The target is FlhE, a flagellar protein from Herbaspirillum, and the sequence shown may be just one domain of it. The site takes in its N-terminal helix, the strand that follows, and a patch of strands and loops from later in the chain.

Target sequence: MRTALVATLGVALASAVSAQTRVDRTLSVPATGAPAIVSPHAAAVTPPPQSTAPAPPVPRGPSGSYAADAMGATILAKNADYETTFSIGTPVPPGASISNVSWRYGLSEKPVGFEAVLCWNNRQRCWNVTNNASGSTGAFNGKDAAQPFTLHYRVKGGGQLGPPARGEMNQVIVTYQLPG

Starting design, a 63-residue minibinder: DEVKVRISIYEFPGFSLLEFEVKEGGKWKQKDRINLNSDDFEEEVEEFFEENPNFAELFKKFQ

Predicted complex (target, then binder):
């Protein structure tokens, strides 16, 4: 039943808003330069294989990618969602799963209080890109590559922005792996 | 060493995100953000906890 999870999460969220989690109650997780942020099982696939066996075939199907370009929104008002939708112009085979997402966005000038999130599948999962106008992330890996991305700008505050912040041409590149 | 983790809410106009962060080098780094208002929220959170048991343990401490 999802009701119990939602009710419990509501209580925890109220606590999280008012207080940060205390340092000493965090579970021990190795902090050896590679925090537990890596993609699941990427290390099991990525570590260079020892050359003791014939070149192993990739058991999964081939990889693919798409690039989507979209003109970025011009920000006129504070406290509003300025959304850019990246339309998928090349068919993505059913069952393809994301293996990397790269982005680039630009504005004439980032206003004070500017924030940006790159979201998958009608904002179900998002990545904060406020401080990185370009980059890549594995945070969407394993998700359906046929679902589109949106980029959302906001400026904290109220009223109109002094000078508008003019969006530039933005791009997302989604790399995916076909089902094997 | 202990690795500190945090769960918090990020309010965006028109939707809210449940944020999962890890403290690294004195700064909080993002791990994931899941839309609280999504019909798939519960499924996405369950998947995230399966992949990230340290956050699942923290969440249980708030219950």

All structures and binding outcomes here are computed predictions, not measurements. Each design changes the parent, meaning the best binder so far, and is compared with it. The parent stays in place unless a design improves on it.

## Design 1

Problem: F41Y with E44Q would impair predicted recognition of the target. True?

Solution: True, predicted recognition is impaired. In the binder's first helix, Tyr41 meets target Gly10, where Phe41 had no steady partner. Gln44 hydrogen-bonds to target Gln124 and Arg125 but lacks Glu44's salt bridges to Arg125 and Lys143, and the pose shifts. Losing an acid beside these basic residues is a plausible cause, though neither change is tested alone.

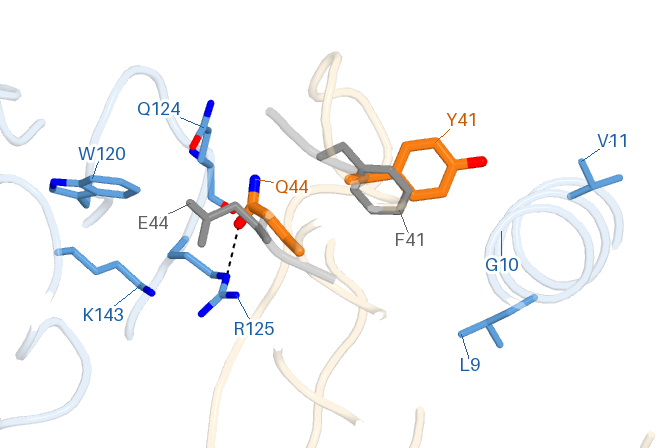
E44Q and F41Y near target Gly10, Gln124, Arg125 and Lys143, with old side chains gray, new ones orange and target residues blue. Throughout, dashed lines are the polar contacts of just the one model drawn; the text counts only contacts that most of the models share.

## Design 2

Problem: Do I9M and F15N help or hurt predicted binding?

Solution: They hurt badly. In the parent, Ile9 on the first strand rests against target Leu13, and Phe15 on the second lies against target Arg123 and His152. Methionine is more flexible than isoleucine, and asparagine cannot replace a broad aromatic face. The variant has no reliable pose, so its contacts cannot show which matters.

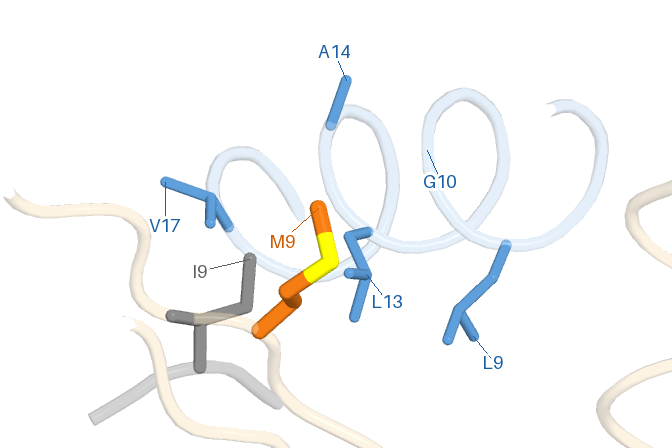
I9M near target Leu9, Leu13 and Val17, with the variant laid onto the parent's pose.

## Design 3

Problem: Would E2R with F62M be a gain or a loss for modelled binding?

Solution: A gain. Binder Glu2 had no steady contact, whereas Arg2 hydrogen-bonds to the backbone of target Ser28 and lies along Val29 and Pro30. In the second helix, Phe62 only grazed target Ala12, while flexible Met62 settles against target Arg25. Either new contact could account for the gain. This design becomes the parent.

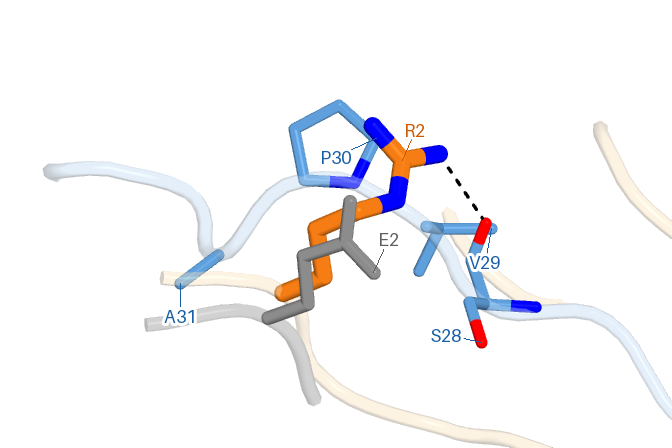
E2R beside target Ser28, Val29 and Pro30, with the old binder laid onto the new pose.

## Design 4

Problem: Is predicted binding preserved, improved, or reduced following L17Y and K29H?

Solution: Reduced. Leu17, on the binder's second strand, sat against target Cys126. Tyr17 loses that contact and only brushes target Val117, and the pose moves. Binder position 29 has no steady contact either way, so a poor fit of the larger tyrosine is the likelier explanation.

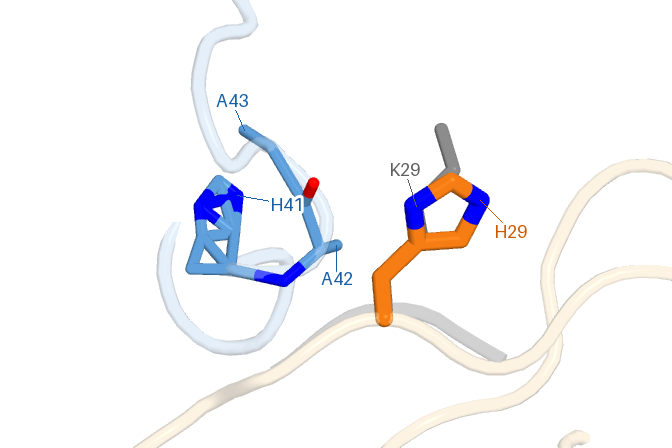
K29H with target His41, Ala42 and Ala43, with the old binder laid onto the new pose.

## Design 5

Problem: Going by the predictions, should P13L be avoided?

Solution: Yes, predicted binding drops steeply. Binder Pro13 sits in the loop between the first two strands, against target Asn79, Ala80 and Arg154. With leucine, no dependable pose emerges. Proline's ring restricts the backbone and probably shapes this turn in a way that another hydrophobic side chain does not.

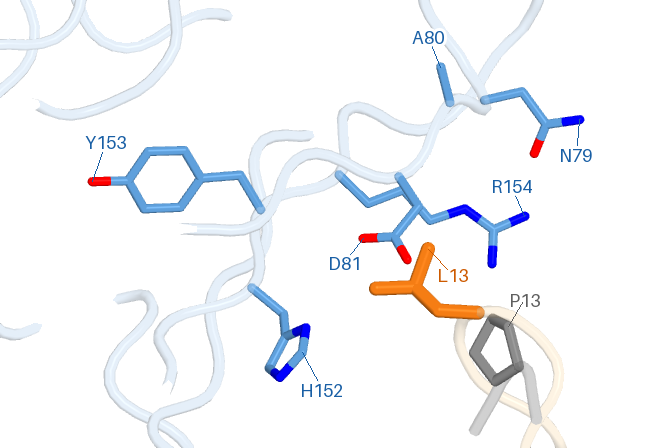
P13L beside target Asn79, Ala80 and Arg154.

## Design 6

Problem: V5I with M62L would impair predicted recognition. True?

Solution: Not true; predicted recognition stays steady. Binder Val5 paired its backbone with target Leu27, while Ile5 pairs with Arg25, as though the strand has slid. Binder position 62 moves from target Arg25 to Val23, and the binder's N-terminus loses its bonds to target Ser28 and Val29. The new pairing apparently compensates.

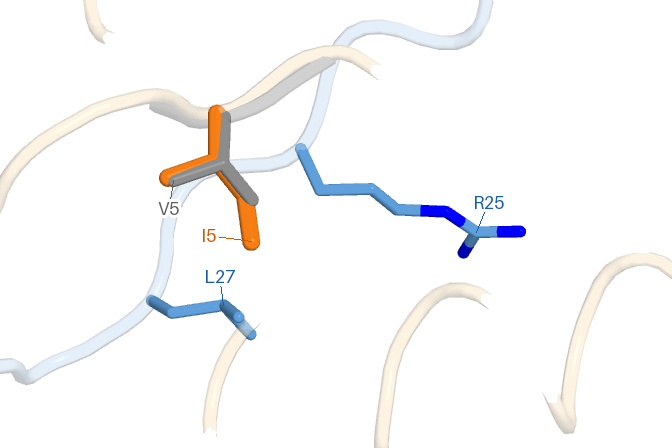
V5I beside target Arg25 and Leu27, with the old binder laid onto the new pose.

## Design 7

Problem: Do E11H and K31L help or hurt modelled binding?

Solution: Neither. Binder Glu11 had only glancing contacts. His11 rests on target Val17 and Thr21, and its backbone bonds to Thr21 and Arg154. Binder Leu31, like the lysine, merely skims target Trp127 and Ala139. Binder Glu19 also gains a salt bridge to target Arg22, yet these extra contacts bring no predicted benefit.

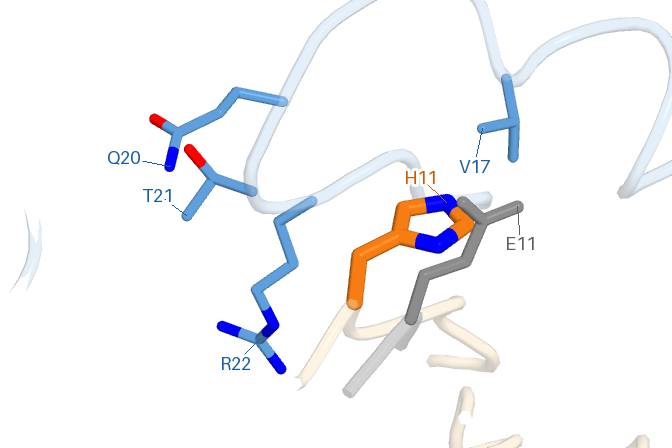
E11H near target Val17, Thr21 and Arg22.

## Design 8

Problem: Would I9Y with Y10T be a gain or a loss for predicted binding?

Solution: A large loss. Binder Tyr10 hydrogen-bonded to target Glu115 and Arg154, which the shorter threonine hardly reaches. Bulky Tyr9 finds target Val17, but the pose shifts and binder Phe12 leaves target Asp81. Tyr10's reach seems important, although crowding at position 9 may contribute.

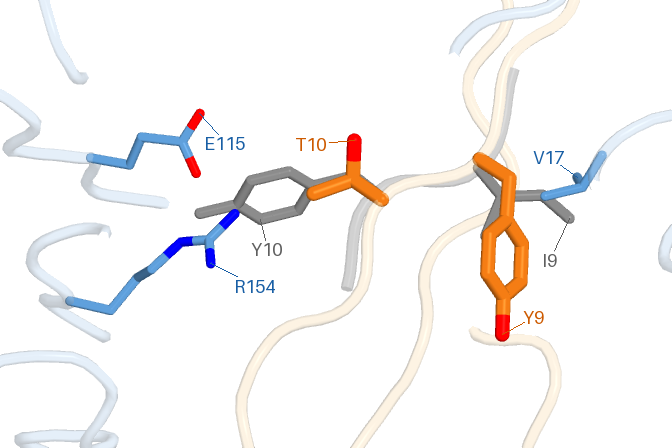
I9Y and Y10T near target Val17, Glu115 and Arg154, with the old binder laid onto the new pose.

## Design 9

Problem: Is modelled binding preserved, improved, or reduced following E11S and F12Y?

Solution: Sharply reduced. Binder Phe12 nestled among target Asp81, Val117, His152, Tyr153 and Arg154. Tyr12 hydrogen-bonds to the target backbone there but stops packing against Asp81 and Tyr153. Binder Ser11 is as peripheral as Glu11 was. The pocket may have little room for a hydroxyl, though the serine cannot be ruled out.

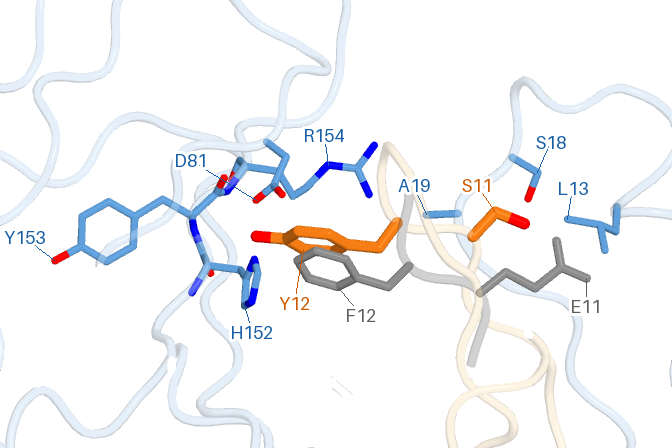
F12Y and E11S near target Ser18, Asp81, His152, Tyr153 and Arg154.

## Design 10

Problem: Going by the predictions, should R33A be avoided?

Solution: No, it boosts predicted binding. On the binder's third strand, Ala33 keeps the backbone bond and packing with target Cys126, giving up only the contact with Asn128. Elsewhere, binder Glu11 pairs with target Thr21 and binder Glu19 bridges to target Arg22. Removing a long, positive side chain may ease the fit against this arginine-rich surface. This design becomes the parent.

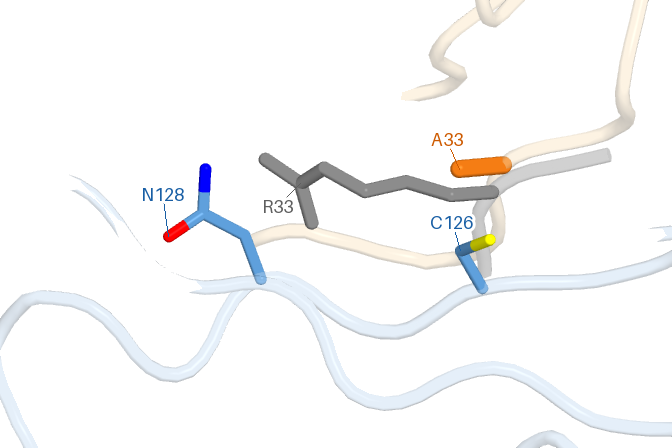
R33A beside target Cys126 and Asn128.

## Design 11

Problem: E11P with P13K would impair predicted recognition. True?

Solution: True, and severely, with no reliable pose. Binder Glu11 bonded through its backbone to target Thr21 and Arg154, and proline lacks the amide hydrogen that strand pairing uses. Lys13 removes the loop's proline and brings positive charge toward target Arg154. Given P13L, losing that proline could be enough.

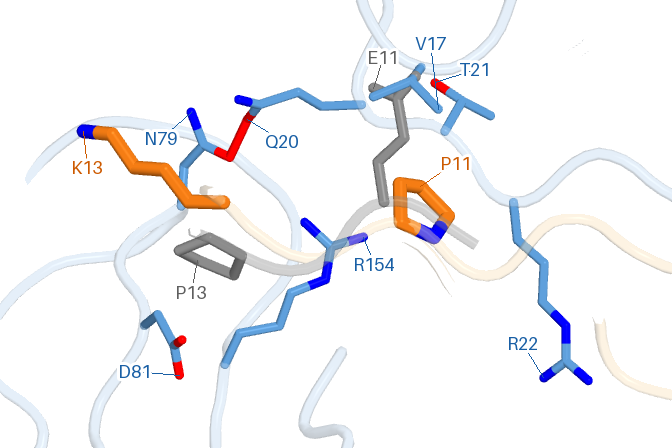
E11P and P13K near target Thr21, Asn79, Asp81 and Arg154.

## Design 12

Problem: Do L17V and K31V help or hurt predicted binding?

Solution: They hurt greatly. Binder Val17 still touches target Cys126, and binder position 31 remains marginal near target Trp127. However, binder Ile9 loses its backbone bond to target Val23, and binder Tyr10 trades its hydrogen bond to target Glu115 for one to Asn128. The shorter valine at position 17 may let the sheet settle differently.

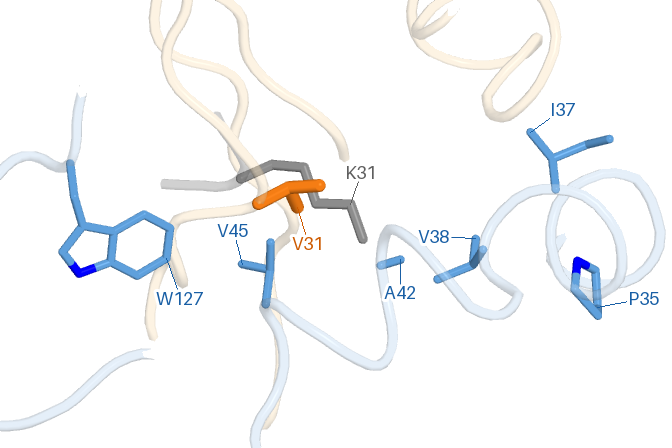
K31V near target Val38, Val45 and Trp127.

## Design 13

Problem: Would K31V with N54Y be a gain or a loss for modelled binding?

Solution: Neither one. Binder Val31 still only skims target Trp127 and Ala139. In the second helix, Tyr54 leans on target Val29, which Asn54 just grazed, to no net benefit. Since K31V is tolerated here, L17V is the likelier cause of the previous loss.

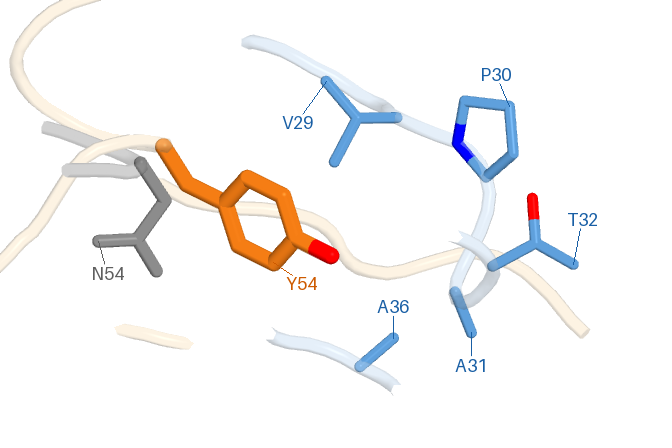
N54Y near target Val29, Pro30 and Ala31.

## Design 14

Problem: Is predicted binding preserved, improved, or reduced following I7H and Q30K?

Solution: Greatly reduced, and the pose becomes uncertain. Binder Ile7 paired its backbone with target Arg25, and histidine is more polar and less suited to a strand. Binder Gln30 lay on target Trp127 and bonded to the backbone of Asn128, a fit lysine may not reproduce. Either change could be responsible.

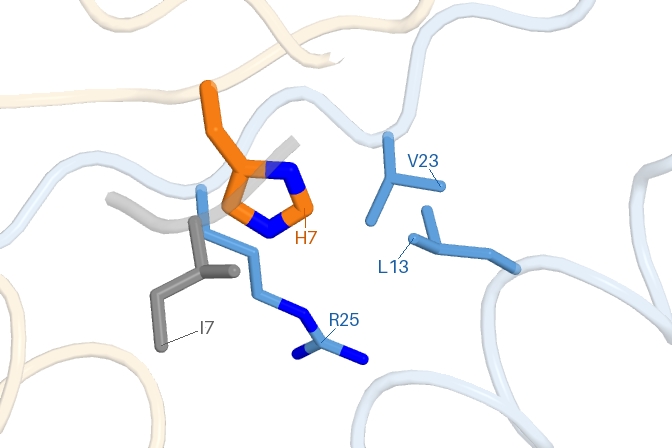
I7H near target Leu13, Val23 and Arg25.

## Design 15

Problem: Going by the predictions, should F12N with F59R be avoided?

Solution: Yes, predicted binding falls a long way. Of Phe12's pocket contacts, binder Asn12 retains only target Arg154. Binder Phe59 covered target Leu5, Thr8 and Leu9 on the N-terminal helix, whereas Arg59 finds no steady partner. The pose shifts, probably because polar side chains replace these hydrophobic anchors, though their separate costs are unknown.

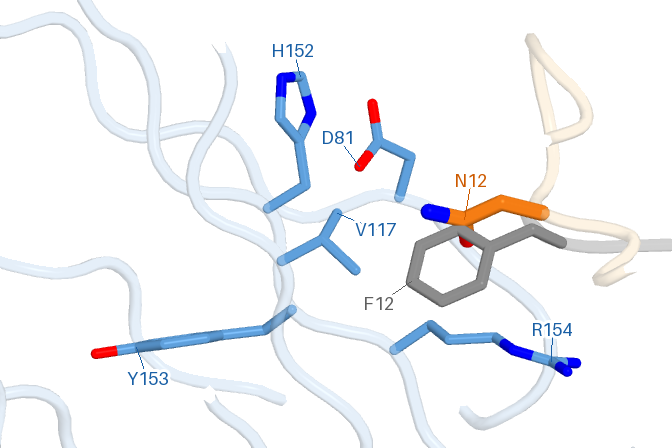
F12N among target Asp81, Val117, His152, Tyr153 and Arg154.

## Design 16

Problem: E19W would impair predicted recognition. True?

Solution: True, predicted recognition is impaired. Glu19, on the binder's second strand, formed a salt bridge with target Arg22. Trp19 instead meets target Asn128, the pose moves, and binder Ile7 and Ile9 lose their backbone bonds to target Arg25 and Val23. The lost charge, the added bulk, or both may disrupt the pairing.

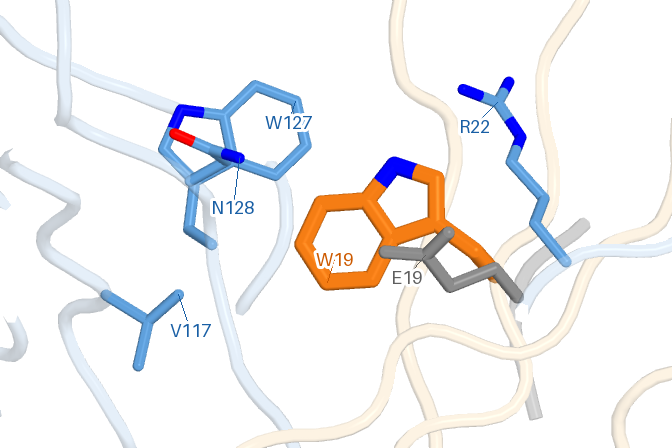
E19W near target Arg22, Trp127 and Asn128.

## Design 17

Problem: Does I34L help or hurt modelled binding?

Solution: Neither. On the binder's third strand, leucine rests against target Arg125 just as isoleucine did. Both offer a similar hydrocarbon surface, so the exact branching seems unimportant here.

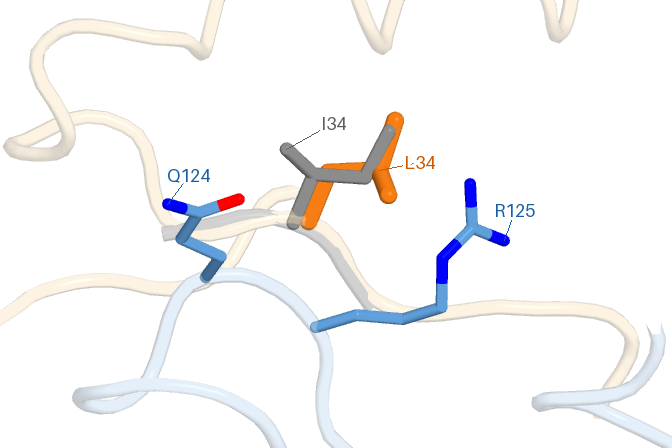
I34L beside target Gln124 and Arg125.

## Design 18

Problem: Would E42D be a gain or a loss for predicted binding?

Solution: Neither one. Glu42, in the binder's first helix, only brushed target Thr3 and Val6. Asp42 keeps the charge, contacts target Arg2, Leu5 and Val6, and bonds to the Val6 backbone. The contacts do not explain why this closer approach brings no gain.

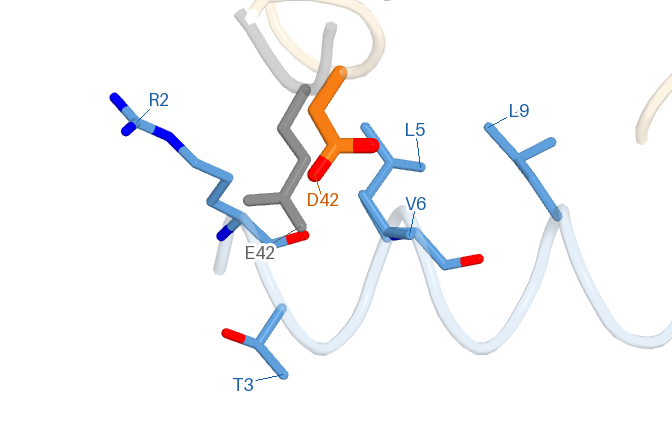
E42D near target Arg2, Leu5 and Val6.

## What the target wants

The best binder overall is Design 10, which carries E2R, F62M and R33A. It has a confidently modelled interface and is predicted to bind better than the start.

Final sequence: DRVKVRISIYEFPGFSLLEFEVKEGGKWKQKDAINLNSDDFEEEVEEFFEENPNFAELFKKMQ

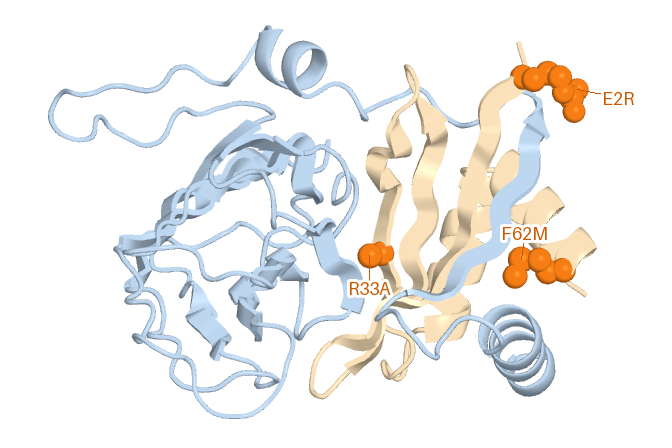
The whole final complex, with the target pale blue, the binder pale orange and side chains that differ from the start as orange spheres.

The predictions favor a binder that pairs its first strand with target Thr21 to Ala31 and its third with target Gln124 to Cys126. Between these strands, they favor a rigid proline at binder position 13 and a medium aliphatic side chain such as Leu17 against target Cys126. Small alanine beats arginine at binder position 33, and Glu19 suits target Arg22.

Evidence from paired changes is less certain. It supports keeping binder Phe12 in the pocket by target His152, Tyr10 reaching target Glu115, Phe59 on the target's helix, and an acid at position 44 facing target Arg125 and Lys143. The binder's Ile7, Ile9, Phe15 and Gln30 also look worth retaining, as does the pairing of Arg2 with Met62.

Binder positions 31, 34, 42 and 54 tolerate the alternatives tried. The predictions argue against replacing the loop proline, putting polar groups on the aromatic anchors, and adding bulk at positions 17 or 19. Extra contacts alone do not ensure stronger predicted binding.